Designing a minibinder for cyanophage baseplate Pam3 plug gp18 domain-containing protein

The target is a cyanophage baseplate Pam3 plug gp18 domain-containing protein from Morganellaceae.

Target sequence: MIYKIPVSNEPIQEQLFTVFGMNLRLTLYYNQLSKGWQFDLFDANNNRMITQMQGLAVNAPSLIEKNLPFIFLLSDKSRFGINAIAQNELGERLLLYIVDKGVWHETIWQTA

Starting binder sequence: SLTVSVDVTVIDPNGNEHKASGTVSLGDKPQLIYKKDGVEVYLLEDKDGIVTMEPRAEPDSDVDIDNYPFFVNVKR

Co-folded model of the target and the binder:
């Protein structure tokens, strides 16, 4: 399964969602010092922070090292693969997806 | 109490998006922010002041709530 998280370019935003039987809170914020987007991920069912201050990188999976059924993928709509992330590009050029880990591995590992 | 703006996106089993938006005041009781096709979504503030959501199937529905993706953007 692949779902698009309906993010915006607001410099601080919360996205609450239920996926894979998990009740999650994603806090996205633009870090003015690092000039990039970061996130915290909170598991509301277990009242625990899964990760915090995690950076987003274009076309690189986030959370792949965690024991989760999914990853986050920040995709560049322009297809140029530009690594620089400006605040106003989230929700516009840069789209955030939740990708089933099995789907991600099937796509990547079969081609490797 | 806490007043927030919400944007709700629900993806039904057929892959169709359903959207709603509005403002809600949070307190000790869950607040209904979305209701359609046997699916309800409640927003609540827990004992630590953390805003969370709770999707529910209506009592007379056969909705499988665990396979019903919801996204709630909360603006403070």
């Amino acid at each position: 399964m692949i779902y698009k998280i309906p993010v915006s370019n607001e410099p601080i935003q919360e996205q609450l969602f239920t996926v894979f039987g998990m009740n999650l809170r994603l806090t996205l914020y633009y870090n003015q010092l690092s000039k990039g987007w970061q996130f915290d991920l909170f598991d509301a069912n277990n009242n625990r922070m899964i990760t915090q201050m995690q950076g987003l990188a274009v076309n690189a999976p986030s959370l792949i090292e965690k024991n989760l059924p999914f990853i986050f993928l920040l995709s560049d709509k322009s297809r140029f693969g530009i690594n620089a992330i400006a605040q106003n590009e989230l929700g516009e050029r840069l789209l955030l997806y939740i990708v089933d880990k099995g789907v991600w591995h099937e796509t990547i590992w079969q081609t490797a | 109490s806490l007043t927030v703006s919400v944007d709700v996106t629900v993806i039904d089993p057929n892959g169709n998006e359903h959207k709603a938006s509005g403002t809600v005041s949070l307190g000790d009781k869950p607040q209904l922010i979305y209701k359609k096709d046997g699916v309800e979504v409640y927003l609540l503030e827990d004992k630590d002041g953390i805003v969370t959501m709770e999707p529910r199937a209506e009592p007379d529905s056969d909705v499988d709530i665990d396979n019903y993706p919801f996204f709630v953007n909360v603006k403070r």

Every structure and binding outcome here comes from prediction, not measurement.

Val74, in the binder's sixth strand, shares a backbone hydrogen bond with target Glu14 and rests against target Leu16. Is a Val74Ile design at least as good as the parent sequence, the best so far? Yes, it is predicted to match it. Isoleucine keeps both contacts, probably because it too is hydrophobic and beta-branched. A tie leaves the parent sequence unchanged.

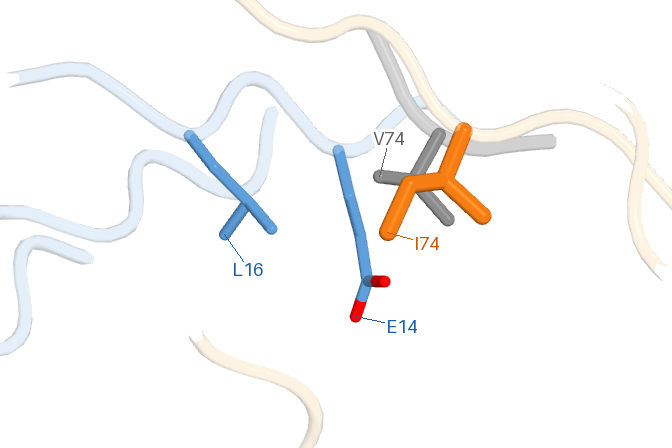
Val74Ile beside target Glu14 and Leu16, with the old side chain gray, the new one orange and target residues blue. Here and below, any dashes link polar atoms that lie close in one sampled model; some don't hold up in repeat predictions, and the text doesn't count them.

On the same strand, binder Val72 pairs its backbone with target Leu16. Is Val72Tyr bad news for binding? The prediction is neither good nor bad. Tyrosine keeps the pairing and leans on target Leu16 and Phe17, but binder Met53 loses its contacts with target Phe17 and Asn23, so gains and losses may cancel.

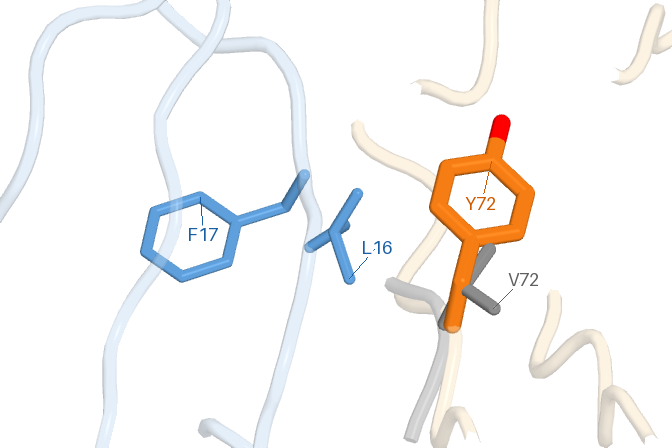
Val72Tyr with target Leu16 and Phe17.

Met53, in the binder's fifth strand, touches target Leu16, Phe17 and Thr18, and its backbone hydrogen-bonds to target Asn23. Does Met53Leu weaken or strengthen binding? Neither, as predicted binding holds steady. Leucine gives up only the Thr18 contact, which therefore seems dispensable.

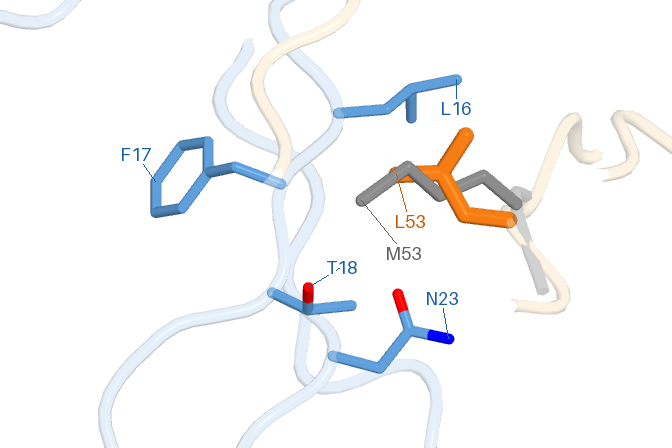
Met53Leu with target Leu16, Phe17, Thr18 and Asn23.

The binder's terminal Arg76 forms a salt bridge with target Glu14. How is binding affected by Arg76Gln? Negatively, according to the prediction, and the design cannot be placed reliably on the target. Glutamine is polar but uncharged, so losing the salt bridge is the likely cost.

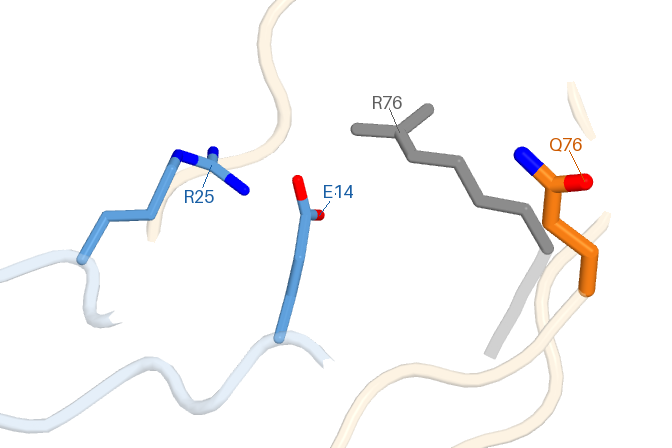
Arg76Gln with target Glu14 and Arg25.

Phe71, in the binder's sixth strand, nestles among target Tyr3, Ile5, Pro6, Phe17 and Ile98. Does Phe71Tyr make a stronger binder or a weaker one? A weaker one is predicted, with an uncertain binding position. The added hydroxyl may crowd this hydrophobic pocket or be buried without a partner.

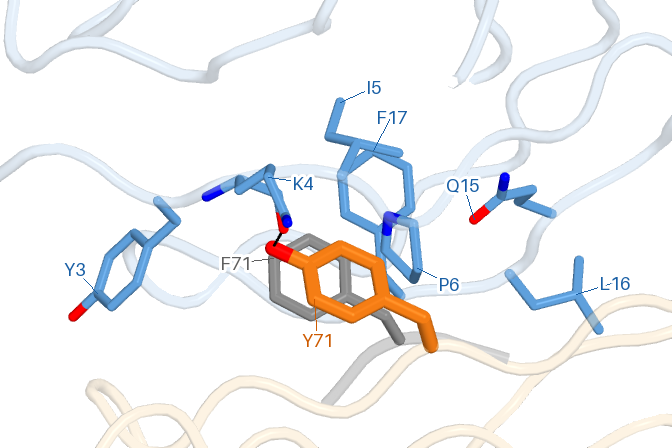
Phe71Tyr with target residues including Tyr3, Ile5, Pro6 and Phe17.

Thr52, in the binder's fifth strand, only grazes target Leu16 and Ala44. Does Thr52Phe clear the bar set by the parent sequence? It draws about level in predicted binding, although its placement is doubtful. Nothing suggests that the ring finds useful packing, and threonine stays.

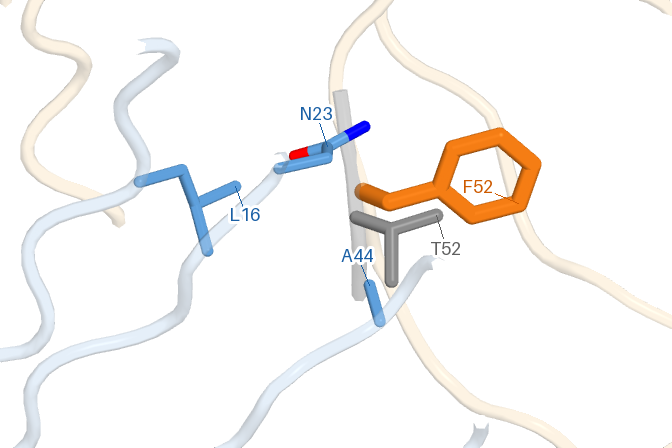
Thr52Phe with target Leu16, Asn23 and Ala44.

Is Phe71Asp, which replaces the binder's ring in the pocket around target Ile5 and Phe17, bad news? Yes, predicted binding falls, and no dependable complex emerges. Aspartate probably leaves the pocket underfilled, and its charge is costly to take out of water.

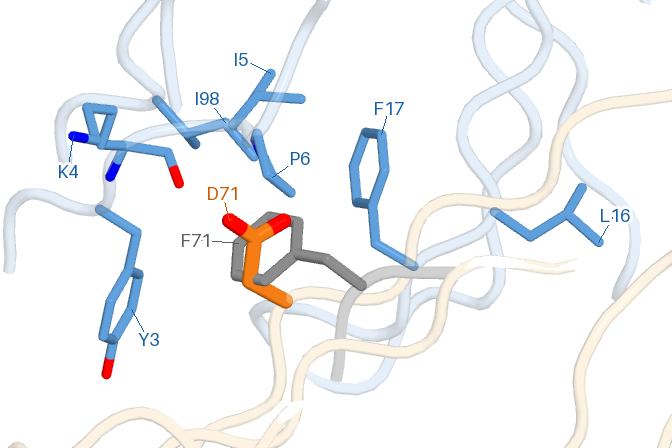
Phe71Asp laid onto the parent's pose, with target residues including Ile5, Phe17 and Ile98.

Does Val72Arg, at the binder position paired with target Leu16, weaken or strengthen binding? It weakens predicted binding and leaves the contacts unresolved. A long, charged side chain may support the pairing strand less well than valine or tyrosine does.

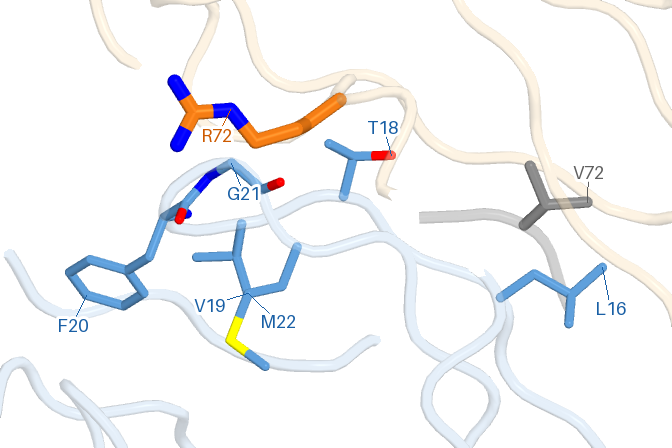
Val72Arg laid onto the parent's pose, with target residues including Leu16 and Thr18.

Asp66, in a binder loop, just brushes target Gly21. How does binding respond to Asp66Glu? Hardly at all, in the prediction. Glutamate keeps the charge and makes no lasting target contact, as might be expected at the fringe of an interface.

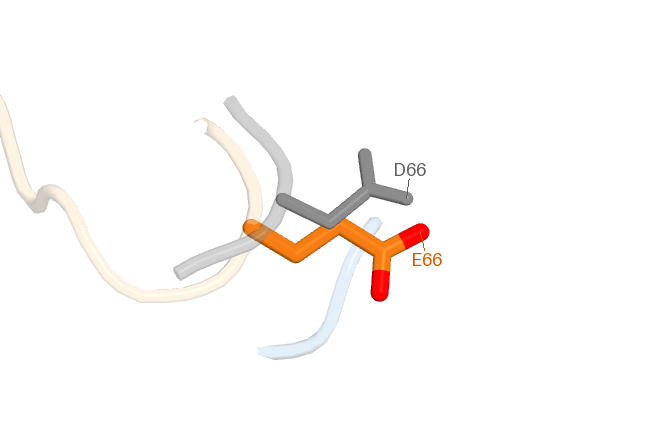
Asp66Glu, with no target residue near enough to draw.

Val72Met puts a flexible hydrophobic side chain where the binder pairs with target Leu16. Is this design stronger or weaker than the parent sequence? It is predicted to be weaker, with no clear docking arrangement. Hydrophobicity alone seems insufficient here, and the marked preference of valine and tyrosine for strands may matter more.

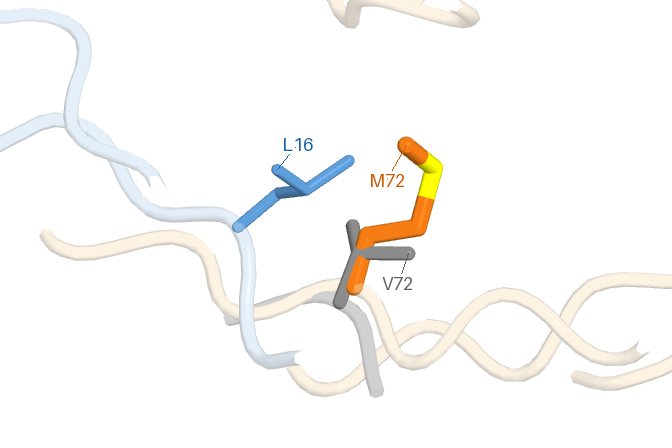
Val72Met with target Leu16.

Glu45, in the binder's fourth strand, has no consistent contact with the target. Does Glu45Leu at least equal the parent sequence? Yes, it far surpasses it in predicted binding, and the mutation is carried forward.

Leu45 makes no steady target contact either. Elsewhere, binder Val51 and Val72 now pack against target Leu16, and binder Val74 against target Glu14. Binder Phe71 loses touch with target Tyr3, and binder Asn73 loses its hydrogen bond to the backbone of target Glu14. The effect appears indirect: leucine may stabilize the binder's sheet and adjust how it meets the target, though the contacts do not establish this.

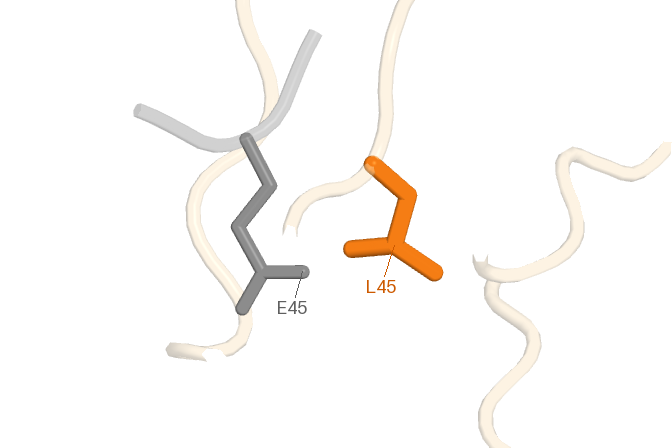
Glu45Leu, with no target residue near enough to draw.

In the new parent sequence, Phe70 of the sixth strand pairs its backbone with target Thr18 and also lies against that residue. Is Phe70Leu bad news? No, the prediction brings good news, and this design becomes the parent sequence. The backbone bond survives without the packing, while binder Phe71 regains target Tyr3 and binder Val72 stops packing against target Leu16. A smaller neighbor may let Phe71 settle better into its pocket.

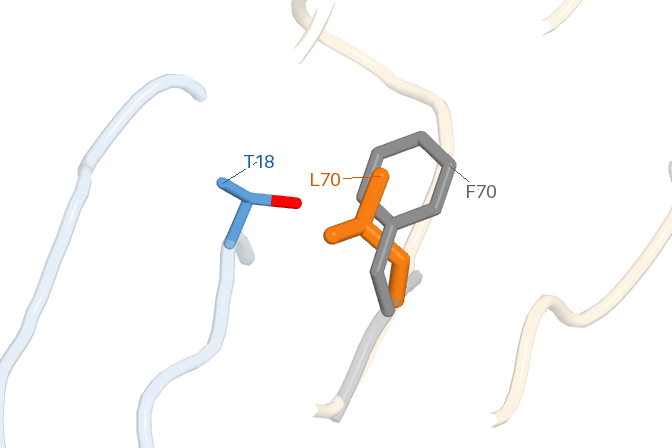
Phe70Leu with target Thr18.

Binder Val72 still bonds to the backbone of target Leu16. Does Val72Asn strengthen binding or weaken it? It greatly weakens predicted binding, leaving no trustworthy bound structure. Asparagine is a poor strand former, which fits the idea that this position holds the backbone in shape for pairing.

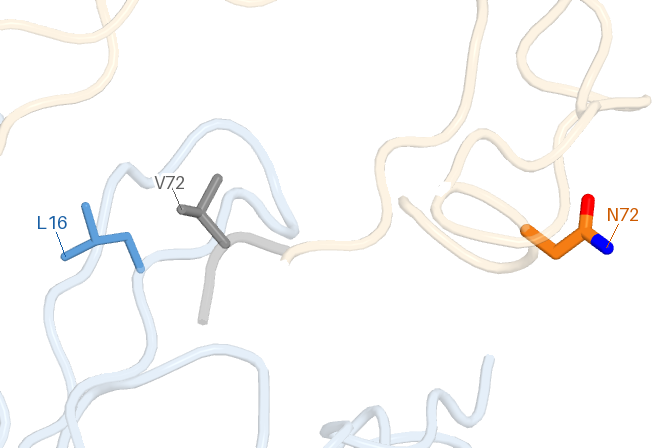
Val72Asn laid onto the parent's pose, with target Leu16.

With Leu45 and Leu70 in place, binder Phe71 sits among target Tyr3, Ile5, Pro6, Phe17 and Ile98. How does Phe71Tyr affect binding in this setting? Very negatively, the prediction says, and the placement is again uncertain. The pocket seems to disfavor the hydroxyl in both backgrounds.

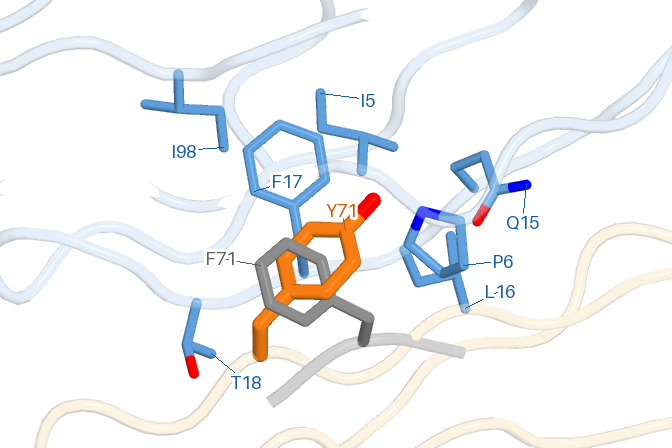
Phe71Tyr laid onto the parent's pose, with target residues including Ile5, Pro6, Phe17 and Ile98.

Arg76Met replaces the binder's salt-bridge partner for target Glu14. Which describes the design better, stronger or weaker? Far weaker, by prediction, with no settled position on the target. Methionine offers length and glutamine offers polarity, yet neither substitutes for arginine, which points to the importance of its positive charge.

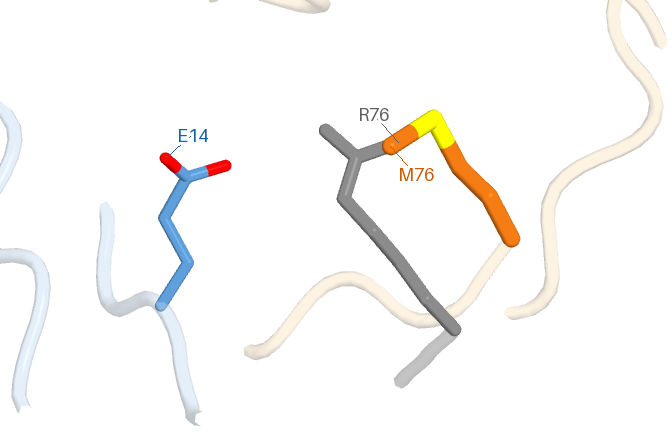
Arg76Met with target Glu14.

Binder Leu70 meets target Thr18 through backbone pairing alone. Does Leu70Ala measure up to the parent sequence? Yes, it is predicted to surpass it, and alanine is carried forward. Its backbone keeps the pairing and gains a further hydrogen bond to target Thr18, while binder Tyr68 loses its own. Binder Pro55 now touches target Thr18, and binder Pro69 reaches target Val19. The progression from phenylalanine to leucine to alanine suggests that less bulk allows a closer fit.

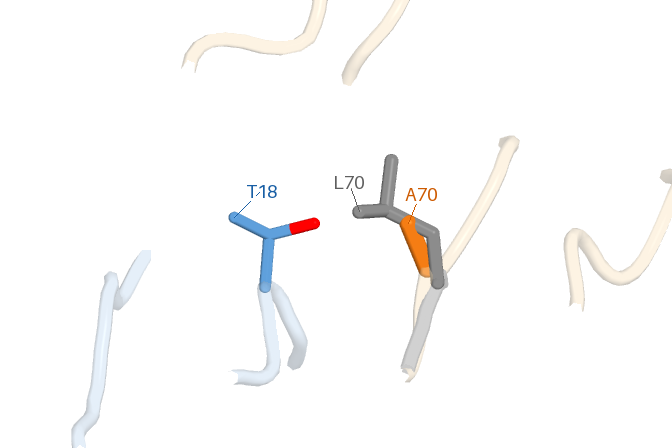
Leu70Ala with target Thr18.

Phe71Leu puts a smaller hydrophobic side chain at the binder position facing target Ile5, Phe17 and their pocket neighbors. Is that bad news? Yes, predicted binding drops sharply, and the new contacts cannot be read with confidence. The pocket probably needs the size and flat shape of the ring.

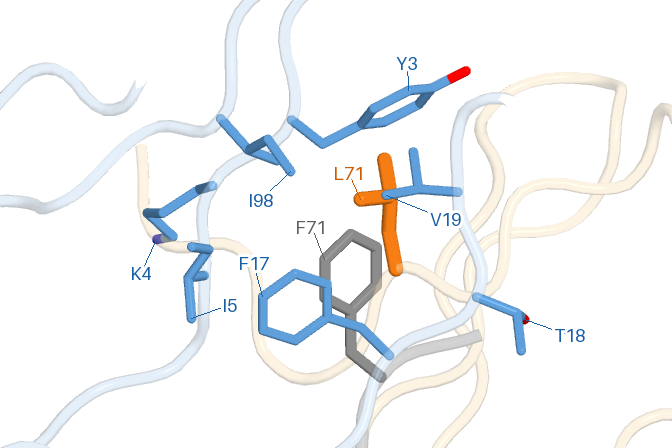
Phe71Leu laid onto the parent's pose, with target residues including Tyr3, Ile5, Phe17 and Ile98.

Binder Val74 pairs with the backbone of target Glu14 and packs against both that residue and target Leu16. Does Val74Arg weaken or strengthen binding? It weakens predicted binding severely. Arginine keeps the Glu14 contacts and even adds a salt bridge there, but lets go of Leu16. Binder Val72 picks up packing against that leucine, while binder Pro69 loses target Val19 and binder Ala70 loses its extra bond to target Thr18. A new charge pair apparently cannot repay the loss of a hydrophobic, strand-favoring side chain.

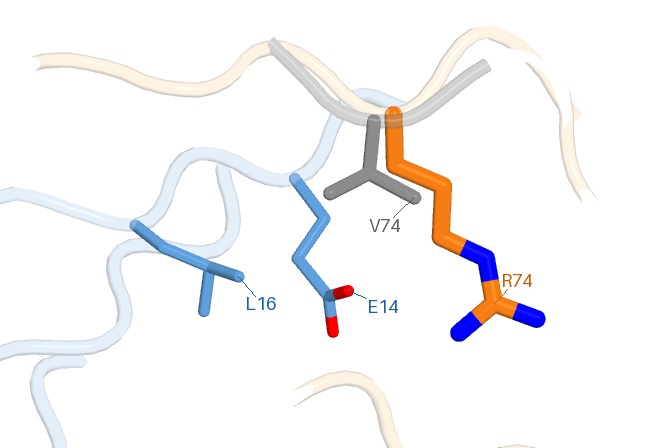
Val74Arg with target Glu14 and Leu16.

What happens to binding with Phe71Lys, which swaps the binder's ring in the pocket around target Ile5 and Phe17 for a positive side chain? It suffers greatly in the prediction, and no convincing complex results. Lysine probably loses the ring's packing while bringing charge into nonpolar surroundings.

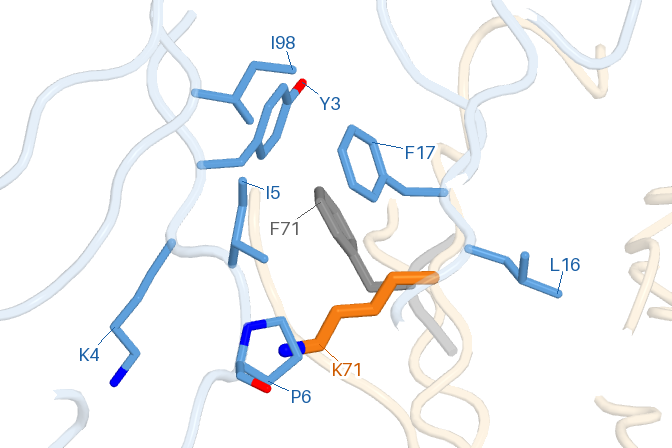
Phe71Lys laid onto the parent's pose, with target residues including Ile5, Pro6, Phe17 and Ile98.

The best design overall carries Glu45Leu and Phe70Ala, the latter reached by way of leucine, and is predicted to bind far better than the starting binder.

Final binder sequence: SLTVSVDVTVIDPNGNEHKASGTVSLGDKPQLIYKKDGVEVYLLLDKDGIVTMEPRAEPDSDVDIDNYPAFVNVKR

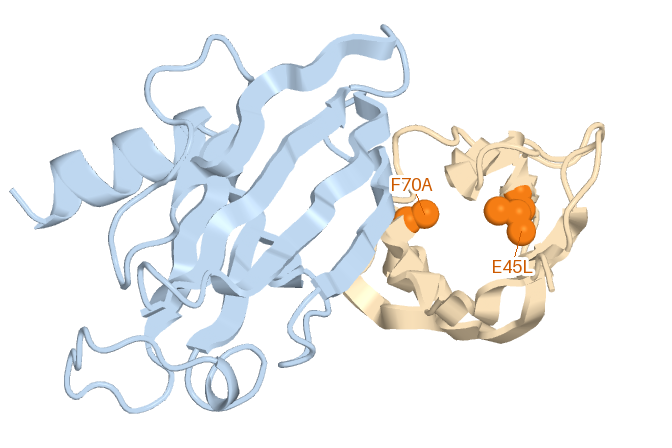
The whole final complex, with the target pale blue, the binder pale orange and side chains that differ from the start as orange spheres.

For this target, the predictions favor a binder strand whose positions 70, 72 and 74 pair with the backbones of target Thr18, Leu16 and Glu14. On the binder, they favor a small alanine at 70, phenylalanine at 71 to fill the hydrophobic pocket, and arginine at 76 to meet target Glu14. Valine suits 72 and 74, with tyrosine at 72 or isoleucine at 74 tolerated in the starting background. In support, methionine or leucine at binder position 53 covers target Leu16 and Phe17, and leucine is much preferred to glutamate at binder position 45, outside the contact surface.

The predictions argue against bulk at binder position 70, against tyrosine, leucine or a charge at 71, and against arginine, methionine or asparagine at 72. They also disfavor removing the charge at 76, or trading hydrophobic packing at 74 for a salt bridge.